# Designing a minibinder against a Lewinellaceae single-stranded DNA-binding protein

The target is the single-stranded DNA-binding protein from Lewinellaceae, possibly just one domain of it.

Target sequence: MLPFTNQLQLIGRAGHDPELLTLSDGTHRSTLRLYQNGRSGTQQEDPQIHHLVAWSGVARQLQVRVSRGDRLLIQGKLLYRRFECKGVTQVRTEIHVDHFAVLDRRMHAEMSAVAETDRPSYGHRE

Starting binder: SAEERMRRIADEYERNIRAMHREVRELLRNLPNMDPEDARGILGILRIALQRIRFVLRRANLSPEKRGRFRQLYRRLVREVHLIKSFLRARQ

The two are predicted to dock like this:
């Protein structure tokens, strides 16, 4: 696979503590919803919600290092998981995490504040 | 046109990489005290950014100014990759 054909980068906040599952073969799988507000951050736009999935070592690192409300930088792959629900094929978009970094540690309640208009973003240094 | 689309892709890549790099620079100020697993995460992130810059430099018809900006960013990210690799090697 070419390096650029399935790669993405997102910055967002953890919507909850990561959920870790250990499969019957011992494999760790972690899931986490990543939330992004609109570019302005102060509008009534619905947040974007991304379903993160991580495996093995990355899954364990998410569990240990990430809490609800943390700001994360994510790099991974976009995958579509197909499943049947009552005979109807459903498709869920998942982001399988290759790398992440915790950028800022915050409580979820602070992310839910409406109109974060008192945060100055102008004149940011490089 | 294909050329216009590639220029738009290059602009998007520049914006995305610079946003990431601003965050990474802040984290790297404390690299000596960083958990090695956090450093490995950043290393992977920077390597992907380098791939995207190489792609743009090879494929896009950029102005000399924009090409210069991408080359400068590339060199900075390479230096940061080397710093992180040295840090990780010292702690192995």
């Amino acid at each position: 696979m070419l390096p650029f054909t399935n790669q993405l980068q997102l910055i967002g906040r953890a919507g909850h503590d990561p959920e870790l599952l250990t499969l019957s073969d011992g494999t760790h799988r972690s899931t986490l919803r990543l939330y992004q507000n609109g570019r302005s951050g102060t509008q009534q736009e619905d947040p974007q919600i991304h379903h993160l999935v991580a495996w093995s070592g990355v899954a364990r690192q998410l569990q240990v290092r990430v809490s609800r409300g943390d700001r994360l930088l994510i790099q991974g792959k976009l995958l579509y998981r197909r499943f049947e629900c009552k005979g109807v094929t459903q498709v869920r978009t998942e982001i399988h995490v290759d790398h992440f970094a915790v950028l800022d540690r915050r409580m979820h309640a602070e992310m839910s504040a409406v109109a974060e208009t008192d945060r100055p973003s102008y004149g940011h240094r490089e | 046109s294909a050329e216009e689309r590639m220029r738009r892709i290059a602009d998007e890549y520049e914006r995305n990489i610079r946003a990431m790099h601003r965050e990474v620079r802040e984290l790297l100020r404390n690299l000596p005290n960083m958990d090695p697993e956090d450093a490995r995460g950043i290393l992977g992130i920077l390597r992907i950014a380098l791939q995207r810059i190489r792609f743009v430099l090879r494929r896009a018809n950029l102005s000399p100014e924009k090409r210069g900006r991408f080359r400068q960013l590339y060199r900075r990210l390479v230096r940061e990759v080397h710093l992180i690799k040295s840090f990780l090697r010292a702690r192995q």

All structures and binding effects here come from computer prediction, not from laboratory measurement.

## Step 1: Glu23Gln/Glu37Lys/Arg58Glu

Binder Glu23 forms a salt bridge with target Arg71 and rests against target Leu103. Binder Glu37 lies against target Gln61 and Arg65, while binder Arg58 has no lasting partner.

The variant underperforms badly in silico, so the starting design remains the parent. No reliable complex emerges. Removing two negative charges near target arginines, and making one of them positive, is a plausible cause.

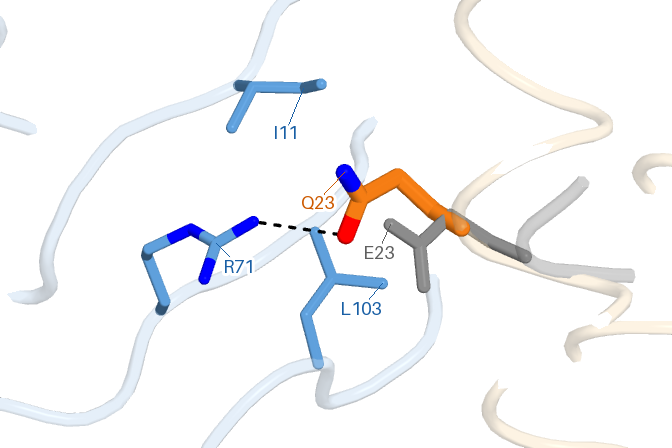
Glu23Gln near target Ile11, Arg71 and Leu103, with the old side chain in gray, the new one in orange and target residues in blue. In every panel, a dashed line is a polar contact in that particular model; only those that persist from model to model count as bonds in the text.

## Step 2: Glu23Leu/Glu37Gly/Ile45Met

The same two glutamates change, along with binder Ile45, which sits against target Leu73, Gln75 and Phe100 and makes a backbone hydrogen bond with Gln75.

Predicted affinity decreases, and the parent stays. Leu23 touches target Ile11 but cannot make the salt bridge, and Gly37 offers only a backbone hydrogen bond to target Arg65. Met45 reaches further, adding target His99 and Ala101, yet the extra contact apparently fails to offset the losses.

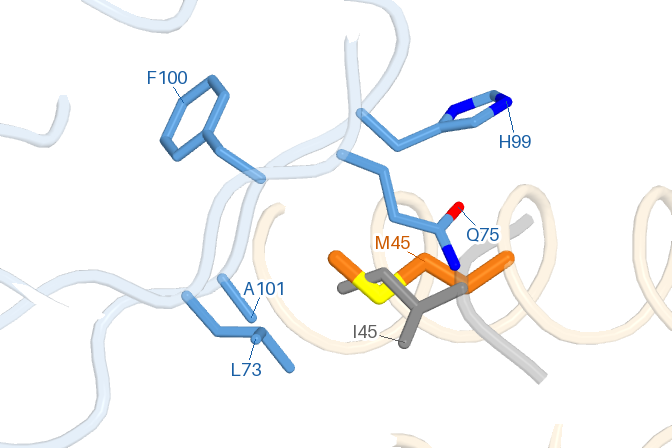
Ile45Met with target Leu73, Gln75, His99, Phe100 and Ala101.

## Step 3: Leu27Met/Ile45Val

Binder Leu27, in the first helix, touches target Leu103. Ile45, in the second, covers the target patch around Leu73 and Phe100.

The pair is disfavored by the calculation and dropped. Met27 still meets target Leu103, but Val45 retains only target Leu73, and the binder shifts position. Valine, one carbon shorter, may be too small to span this patch.

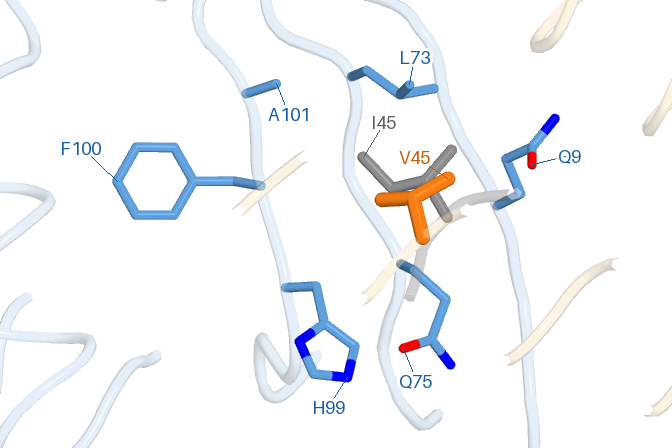
Ile45Val with target Gln9, Leu73, Gln75, His99, Phe100 and Ala101.

## Step 4: Arg25Ser/Asp35Ser/Glu37Phe

Binder Arg25 does not engage the target. Asp35, in a binder loop, forms a salt bridge with target Arg65, which Glu37 also touches.

These mutations are expected to hurt and are not kept. Ser35 hydrogen-bonds to target Arg65, and Phe37 adds target Phe100 to that position's contacts. Losing two acids beside the arginine may cost more than the ring gains.

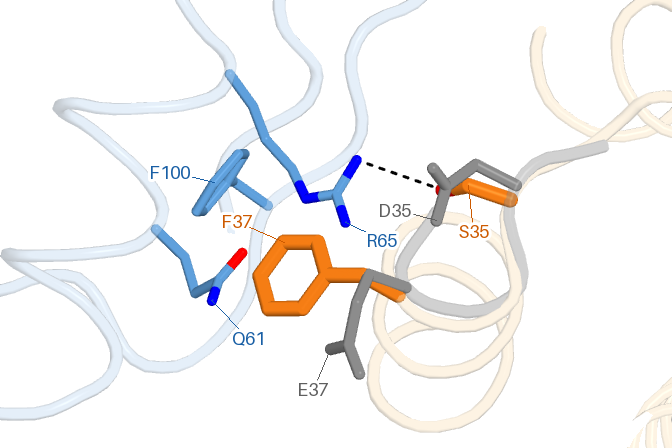
Glu37Phe and Asp35Ser near target Gln61, Arg65 and Phe100, with the old binder superimposed on the new pose.

## Step 5: Ile9Glu/Tyr13Leu

Binder Ile9 and Tyr13 lie in the first helix, and neither touches the target consistently.

Predicted affinity increases, and this variant becomes the parent. The new residues also stay clear of the target. Elsewhere, binder Ile45 trades target Gln75 for His99, and binder Arg52 gains contact with target Phe4. The effect seems indirect, and the contacts do not establish its cause.

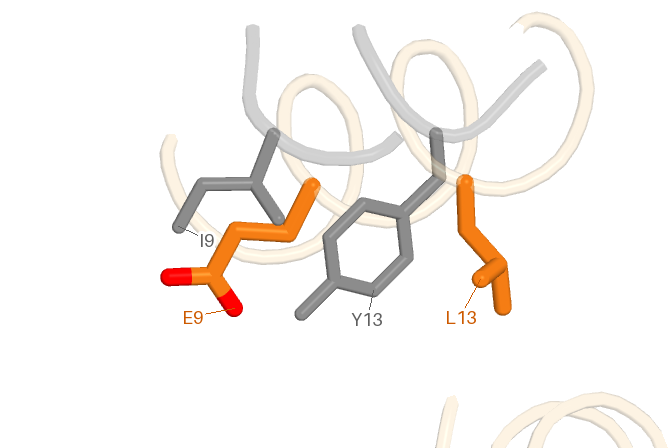
Ile9Glu and Tyr13Leu, with no target residue near enough to draw.

## Step 6: Asn16Ser/Glu23Lys/Arg54Asn

Binder Asn16 makes a backbone hydrogen bond with target Gln9, Glu23 pairs with target Arg71, and binder Arg54 has no regular partner.

The combination is predicted to be severely damaging and is discarded. The binder cannot be placed with confidence. Lysine would turn attraction to target Arg71 into repulsion, though the other mutations may contribute.

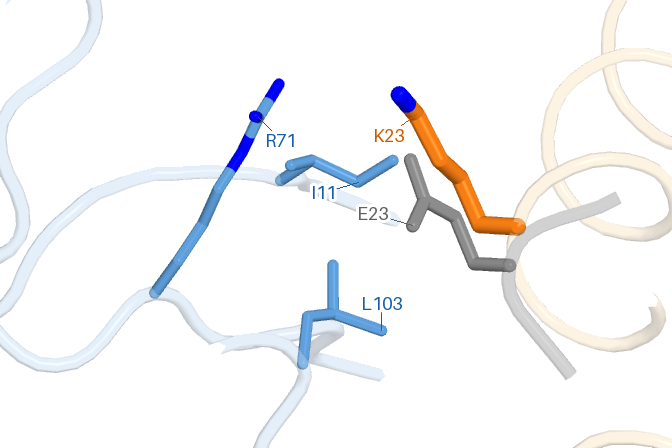
Glu23Lys with target Ile11, Arg71 and Leu103.

## Step 7: Glu23Ser/Ile48Thr/Arg58Tyr

Besides Glu23, the partner of target Arg71, this step changes binder Ile48, which leans on target Gln75, and the unengaged Arg58.

Predicted affinity decreases sharply, leaving the parent in place. Thr48 touches target Gln7 and hydrogen-bonds to target Gln75, while Tyr58 finds no partner. Ser23 keeps target Leu103 but loses the salt bridge, a likely cost that a new hydrogen bond need not repay.

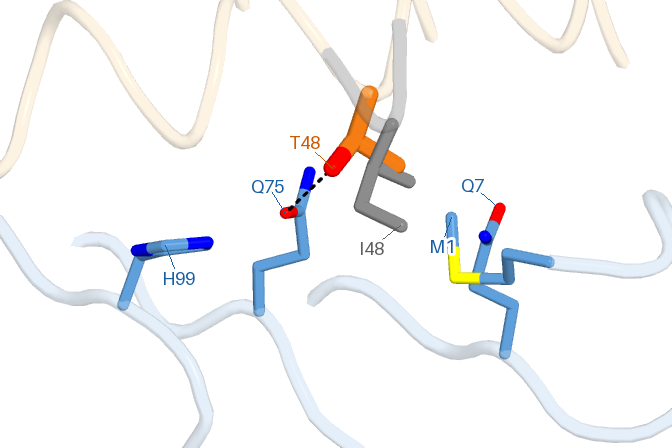
Ile48Thr with target Met1, Gln7, Gln75 and His99.

## Step 8: Met20Phe

Binder Met20 nestles against Gln9 and Leu73 on the target's strands.

Phenylalanine underperforms in silico, so methionine stays. The ring touches the same two residues, but binder Asn16 loses its hydrogen bond with target Gln9. A rigid ring probably fits less well than a flexible chain and disturbs the position one helical turn away.

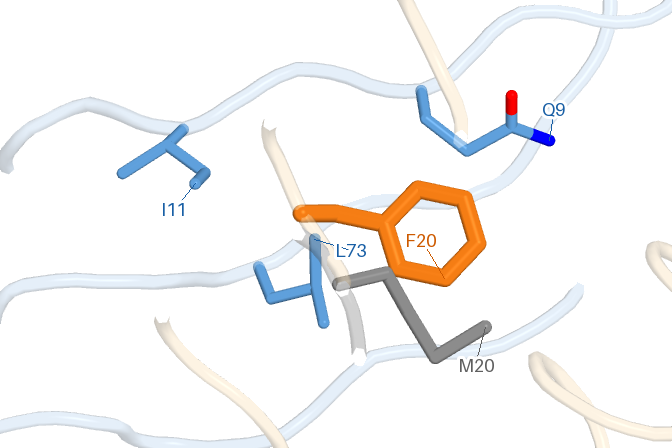
Met20Phe with target Gln9, Ile11 and Leu73.

## Step 9: Glu37Tyr/Ile42Met/Phe55Leu

In this parent, binder Glu37 touches target Gln61, Ile42 grazes target Phe100 and Ala101, and Phe55 rests on target Met1 and Phe4.

The calculation disfavors the trio, which is set aside. Tyr37 meets target Gln61 and Arg65, and Met42 only brushes target Ala101. Leu55 loses hold of the target, while binder Arg52 and Ile45 lose target Phe4 and Phe100, respectively. Reduced contact with these aromatic rings may explain the result.

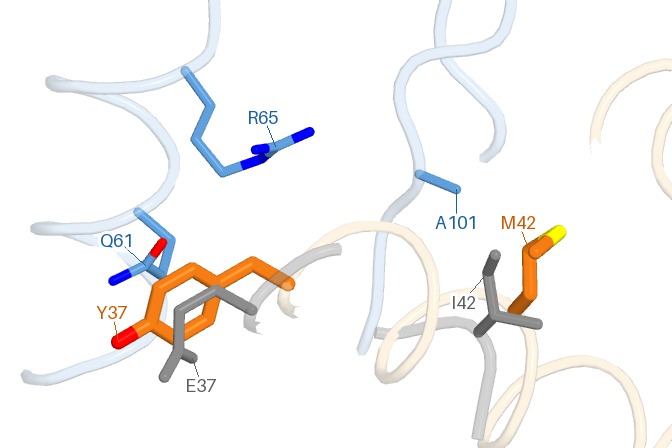
Glu37Tyr and Ile42Met with target Gln61, Arg65 and Ala101.

## Step 10: Gly41Val

Binder Gly41, in the second helix, just skims target His99 and Phe100.

Valine is expected to hurt greatly and is rejected. No dependable binding arrangement is found. Glycine probably lets the helix approach the target strand closely, leaving no room for a branched side chain. A residue with little contact can still matter.

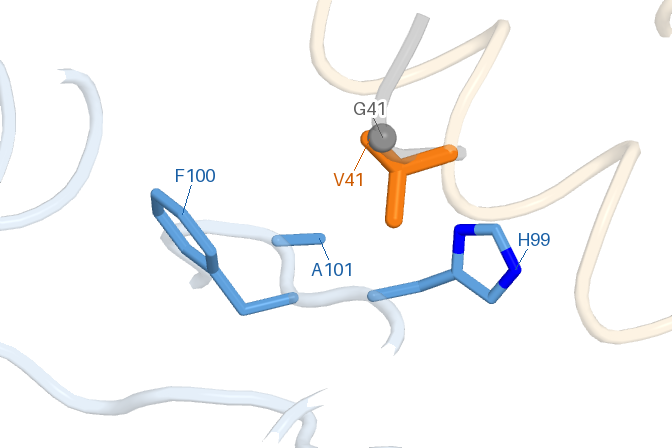
Gly41Val with target His99, Phe100 and Ala101.

## Step 11: Glu23Phe/Gln51Leu/Phe55Ile

Binder Glu23 holds target Arg71 and touches target Leu103. Binder Gln51 and Phe55 both contact target Phe4, with Phe55 also reaching target Met1.

The calculation strongly disfavors this variant, and the parent is unchanged. The modelled complex is too uncertain to interpret. Loss of the salt bridge is again a suspect, but so are the changes around target Phe4.

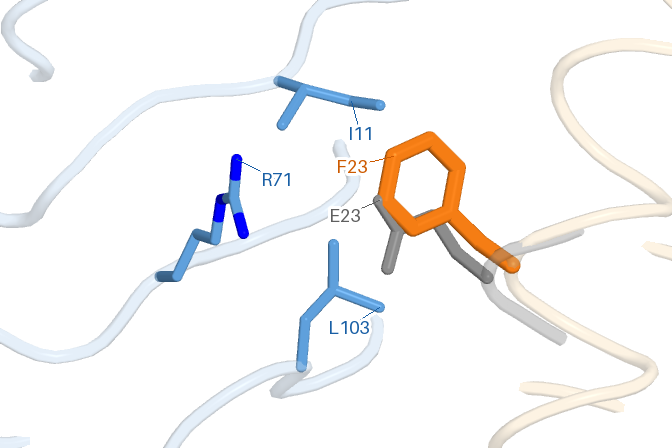
Glu23Phe with target Ile11, Arg71 and Leu103.

## Step 12: Met34Leu

Binder Met34 lies in the loop between the first two helices, without persistent target contact.

Leucine outperforms methionine in silico and is carried forward. It does not engage the target either, but binder Asp38 and Ile42 now contact target Ala101, and Asp38 hydrogen-bonds to the backbone of target Val102. Leucine may settle the loop so that the second helix sits better.

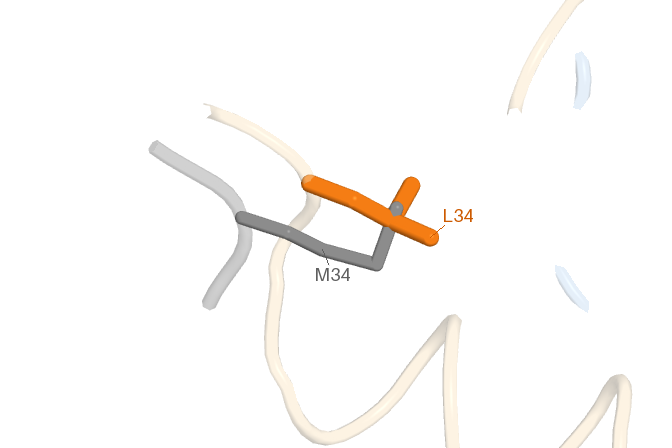
Met34Leu, with no target residue within drawing range.

## Step 13: Glu26Leu/Leu27Ile/Phe55Tyr

Binder Glu26 has no stable partner, Leu27 touches target Leu103, and Phe55 touches target Phe4.

The set is predicted to be damaging and is not adopted. Leu26 stays unengaged, and Ile27 and Tyr55 keep the same partners, so the contacts do not explain the decline.

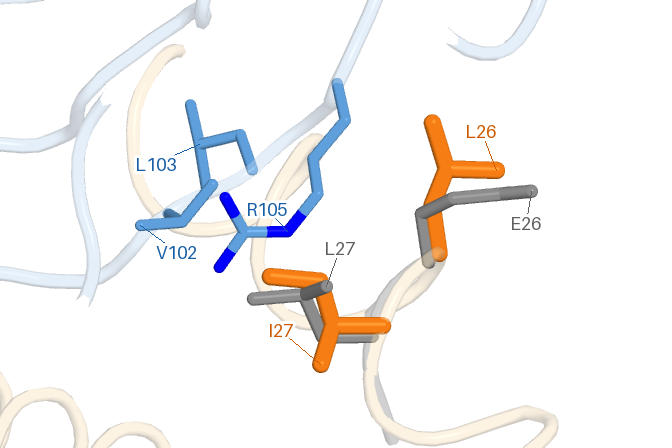
Leu27Ile and Glu26Leu with target Val102, Leu103 and Arg105.

## Step 14: Val24Tyr/Asp38Gln

Binder Val24 lightly touches target Leu73. Binder Asp38 forms a salt bridge with target Arg65, contacts target Ala101 and Val102, and hydrogen-bonds to the Val102 backbone.

Predicted affinity decreases steeply, so the parent stands. Gln38 keeps the hydrogen bond but loses the salt bridge, which binder Asp35 takes over. Tyr24 finds no partner, and binder Asn16 and Leu27 lose target Gln9 and Leu103, respectively. The lost charge and a bulky tyrosine displacing the first helix could both contribute.

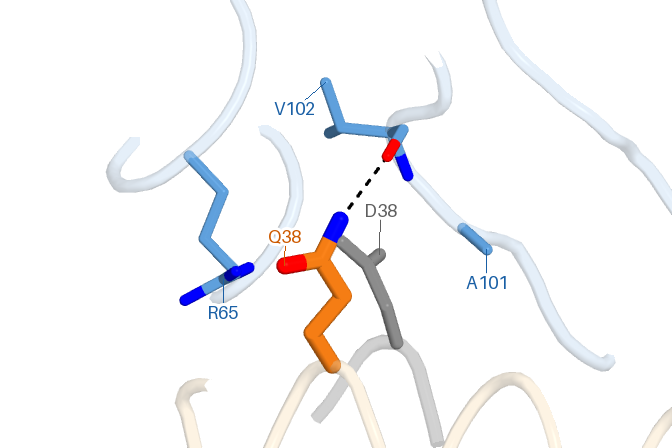
Asp38Gln with target Arg65, Ala101 and Val102.

## Step 15: Glu26Arg/Ile48Val/Asn61Asp

Binder Glu26 and the binder loop residue Asn61 lack steady partners, while Ile48 lies against target Gln75.

This combination is predicted to be advantageous and becomes the parent. Arg26 forms a salt bridge with target Asp104 and hydrogen-bonds to the backbone of target Leu103, perhaps outweighing repulsion from nearby target Arg71. Val48 touches target Gln7 and Gln75, and binder Asp61 remains unengaged. Arg26 offers an appealing explanation, but no mutation here is tested alone.

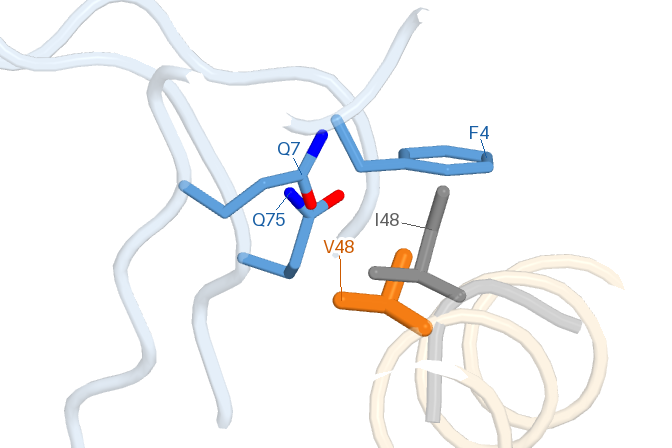
Ile48Val with target Phe4, Gln7 and Gln75.

## Step 16: Asn16Asp/Met20Phe/Asp35Asn

Binder Asn16 hydrogen-bonds with target Gln9, Met20 touches target Gln9 and Leu73, and Asp35 now only grazes target Arg65 and Arg105.

The variant underperforms the parent in silico and is dropped. Phe20 keeps both partners, Asn35 just brushes target Arg65, and Asp16 lacks the hydrogen bond. Met20Phe alone also removed that bond, so Asp16 need not be responsible.

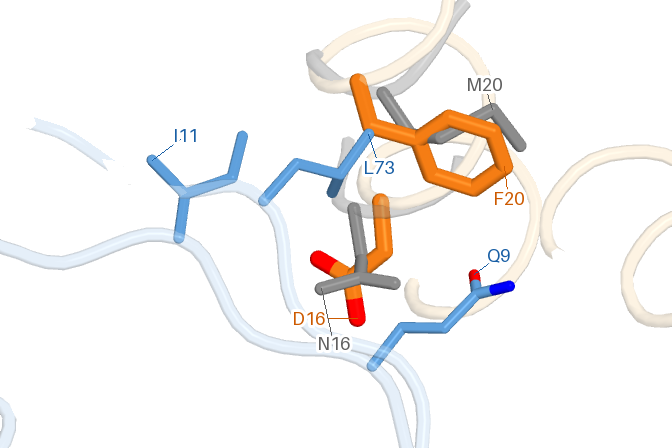
Met20Phe and Asn16Asp with target Gln9, Ile11 and Leu73.

## Step 17: Ile45Asn

Binder Ile45 now contacts target Leu73, Gln75, His99 and Phe100.

Asparagine is expected to hurt, so isoleucine stays. Asn45 hydrogen-bonds with target Gln9 but retains only Leu73 of its former partners. Binder Asn16 loses its own bond to target Gln9, and Ile42 loses target Ala101. A small polar side chain seems poorly suited to this partly hydrophobic patch.

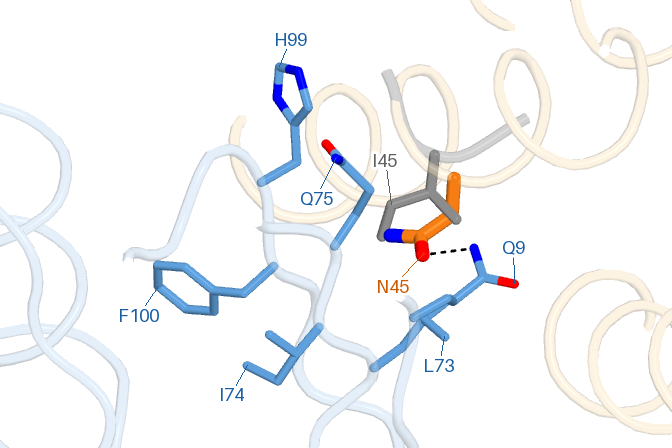
Ile45Asn with target Gln9, Leu73, Ile74, Gln75, His99 and Phe100.

## The final design

The best design comes from step 15 and carries Ile9Glu/Tyr13Leu/Glu26Arg/Met34Leu/Ile48Val/Asn61Asp. It far outperforms the starting binder in silico, with a confidently predicted interface.

Final binder: SAEERMRREADELERNIRAMHREVRRLLRNLPNLDPEDARGILGILRVALQRIRFVLRRADLSPEKRGRFRQLYRRLVREVHLIKSFLRARQ

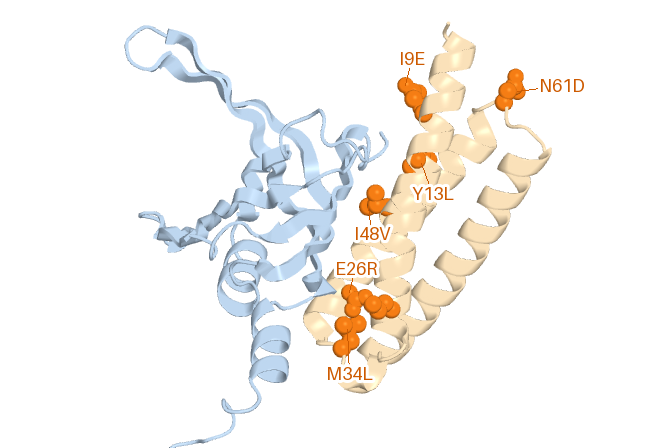
The final complex, with the target in pale blue, the binder in pale orange and side chains that differ from the start as orange spheres.

## What this target wants from a binder

The predictions favor a hydrophobic center: binder Met20 against target Gln9 and Leu73, and Ile45 across target Leu73, Gln75, His99 and Phe100. Binder Gly41 appears to allow the close approach. Around this center, binder Ile42 meets target Ala101, Val48 meets target Gln7 and Gln75, Gln51 meets target Phe4, and Asn16 hydrogen-bonds with target Gln9.

They also favor matched charges: binder Glu23 for target Arg71, Asp38 for target Arg65 and Arg105, Glu37 beside target Arg65, and Arg26 for target Asp104. Binder Asp38 and Arg26 also hydrogen-bond to the target backbone. Every variant replacing one of these three acids fares worse in silico, although each carries other mutations too.

The clearest predicted things to avoid are a phenylalanine ring at binder position 20, valine's bulk at 41 and a polar asparagine at 45. Positions outside the interface deserve attention as well, since Met34Leu alone improves predicted binding.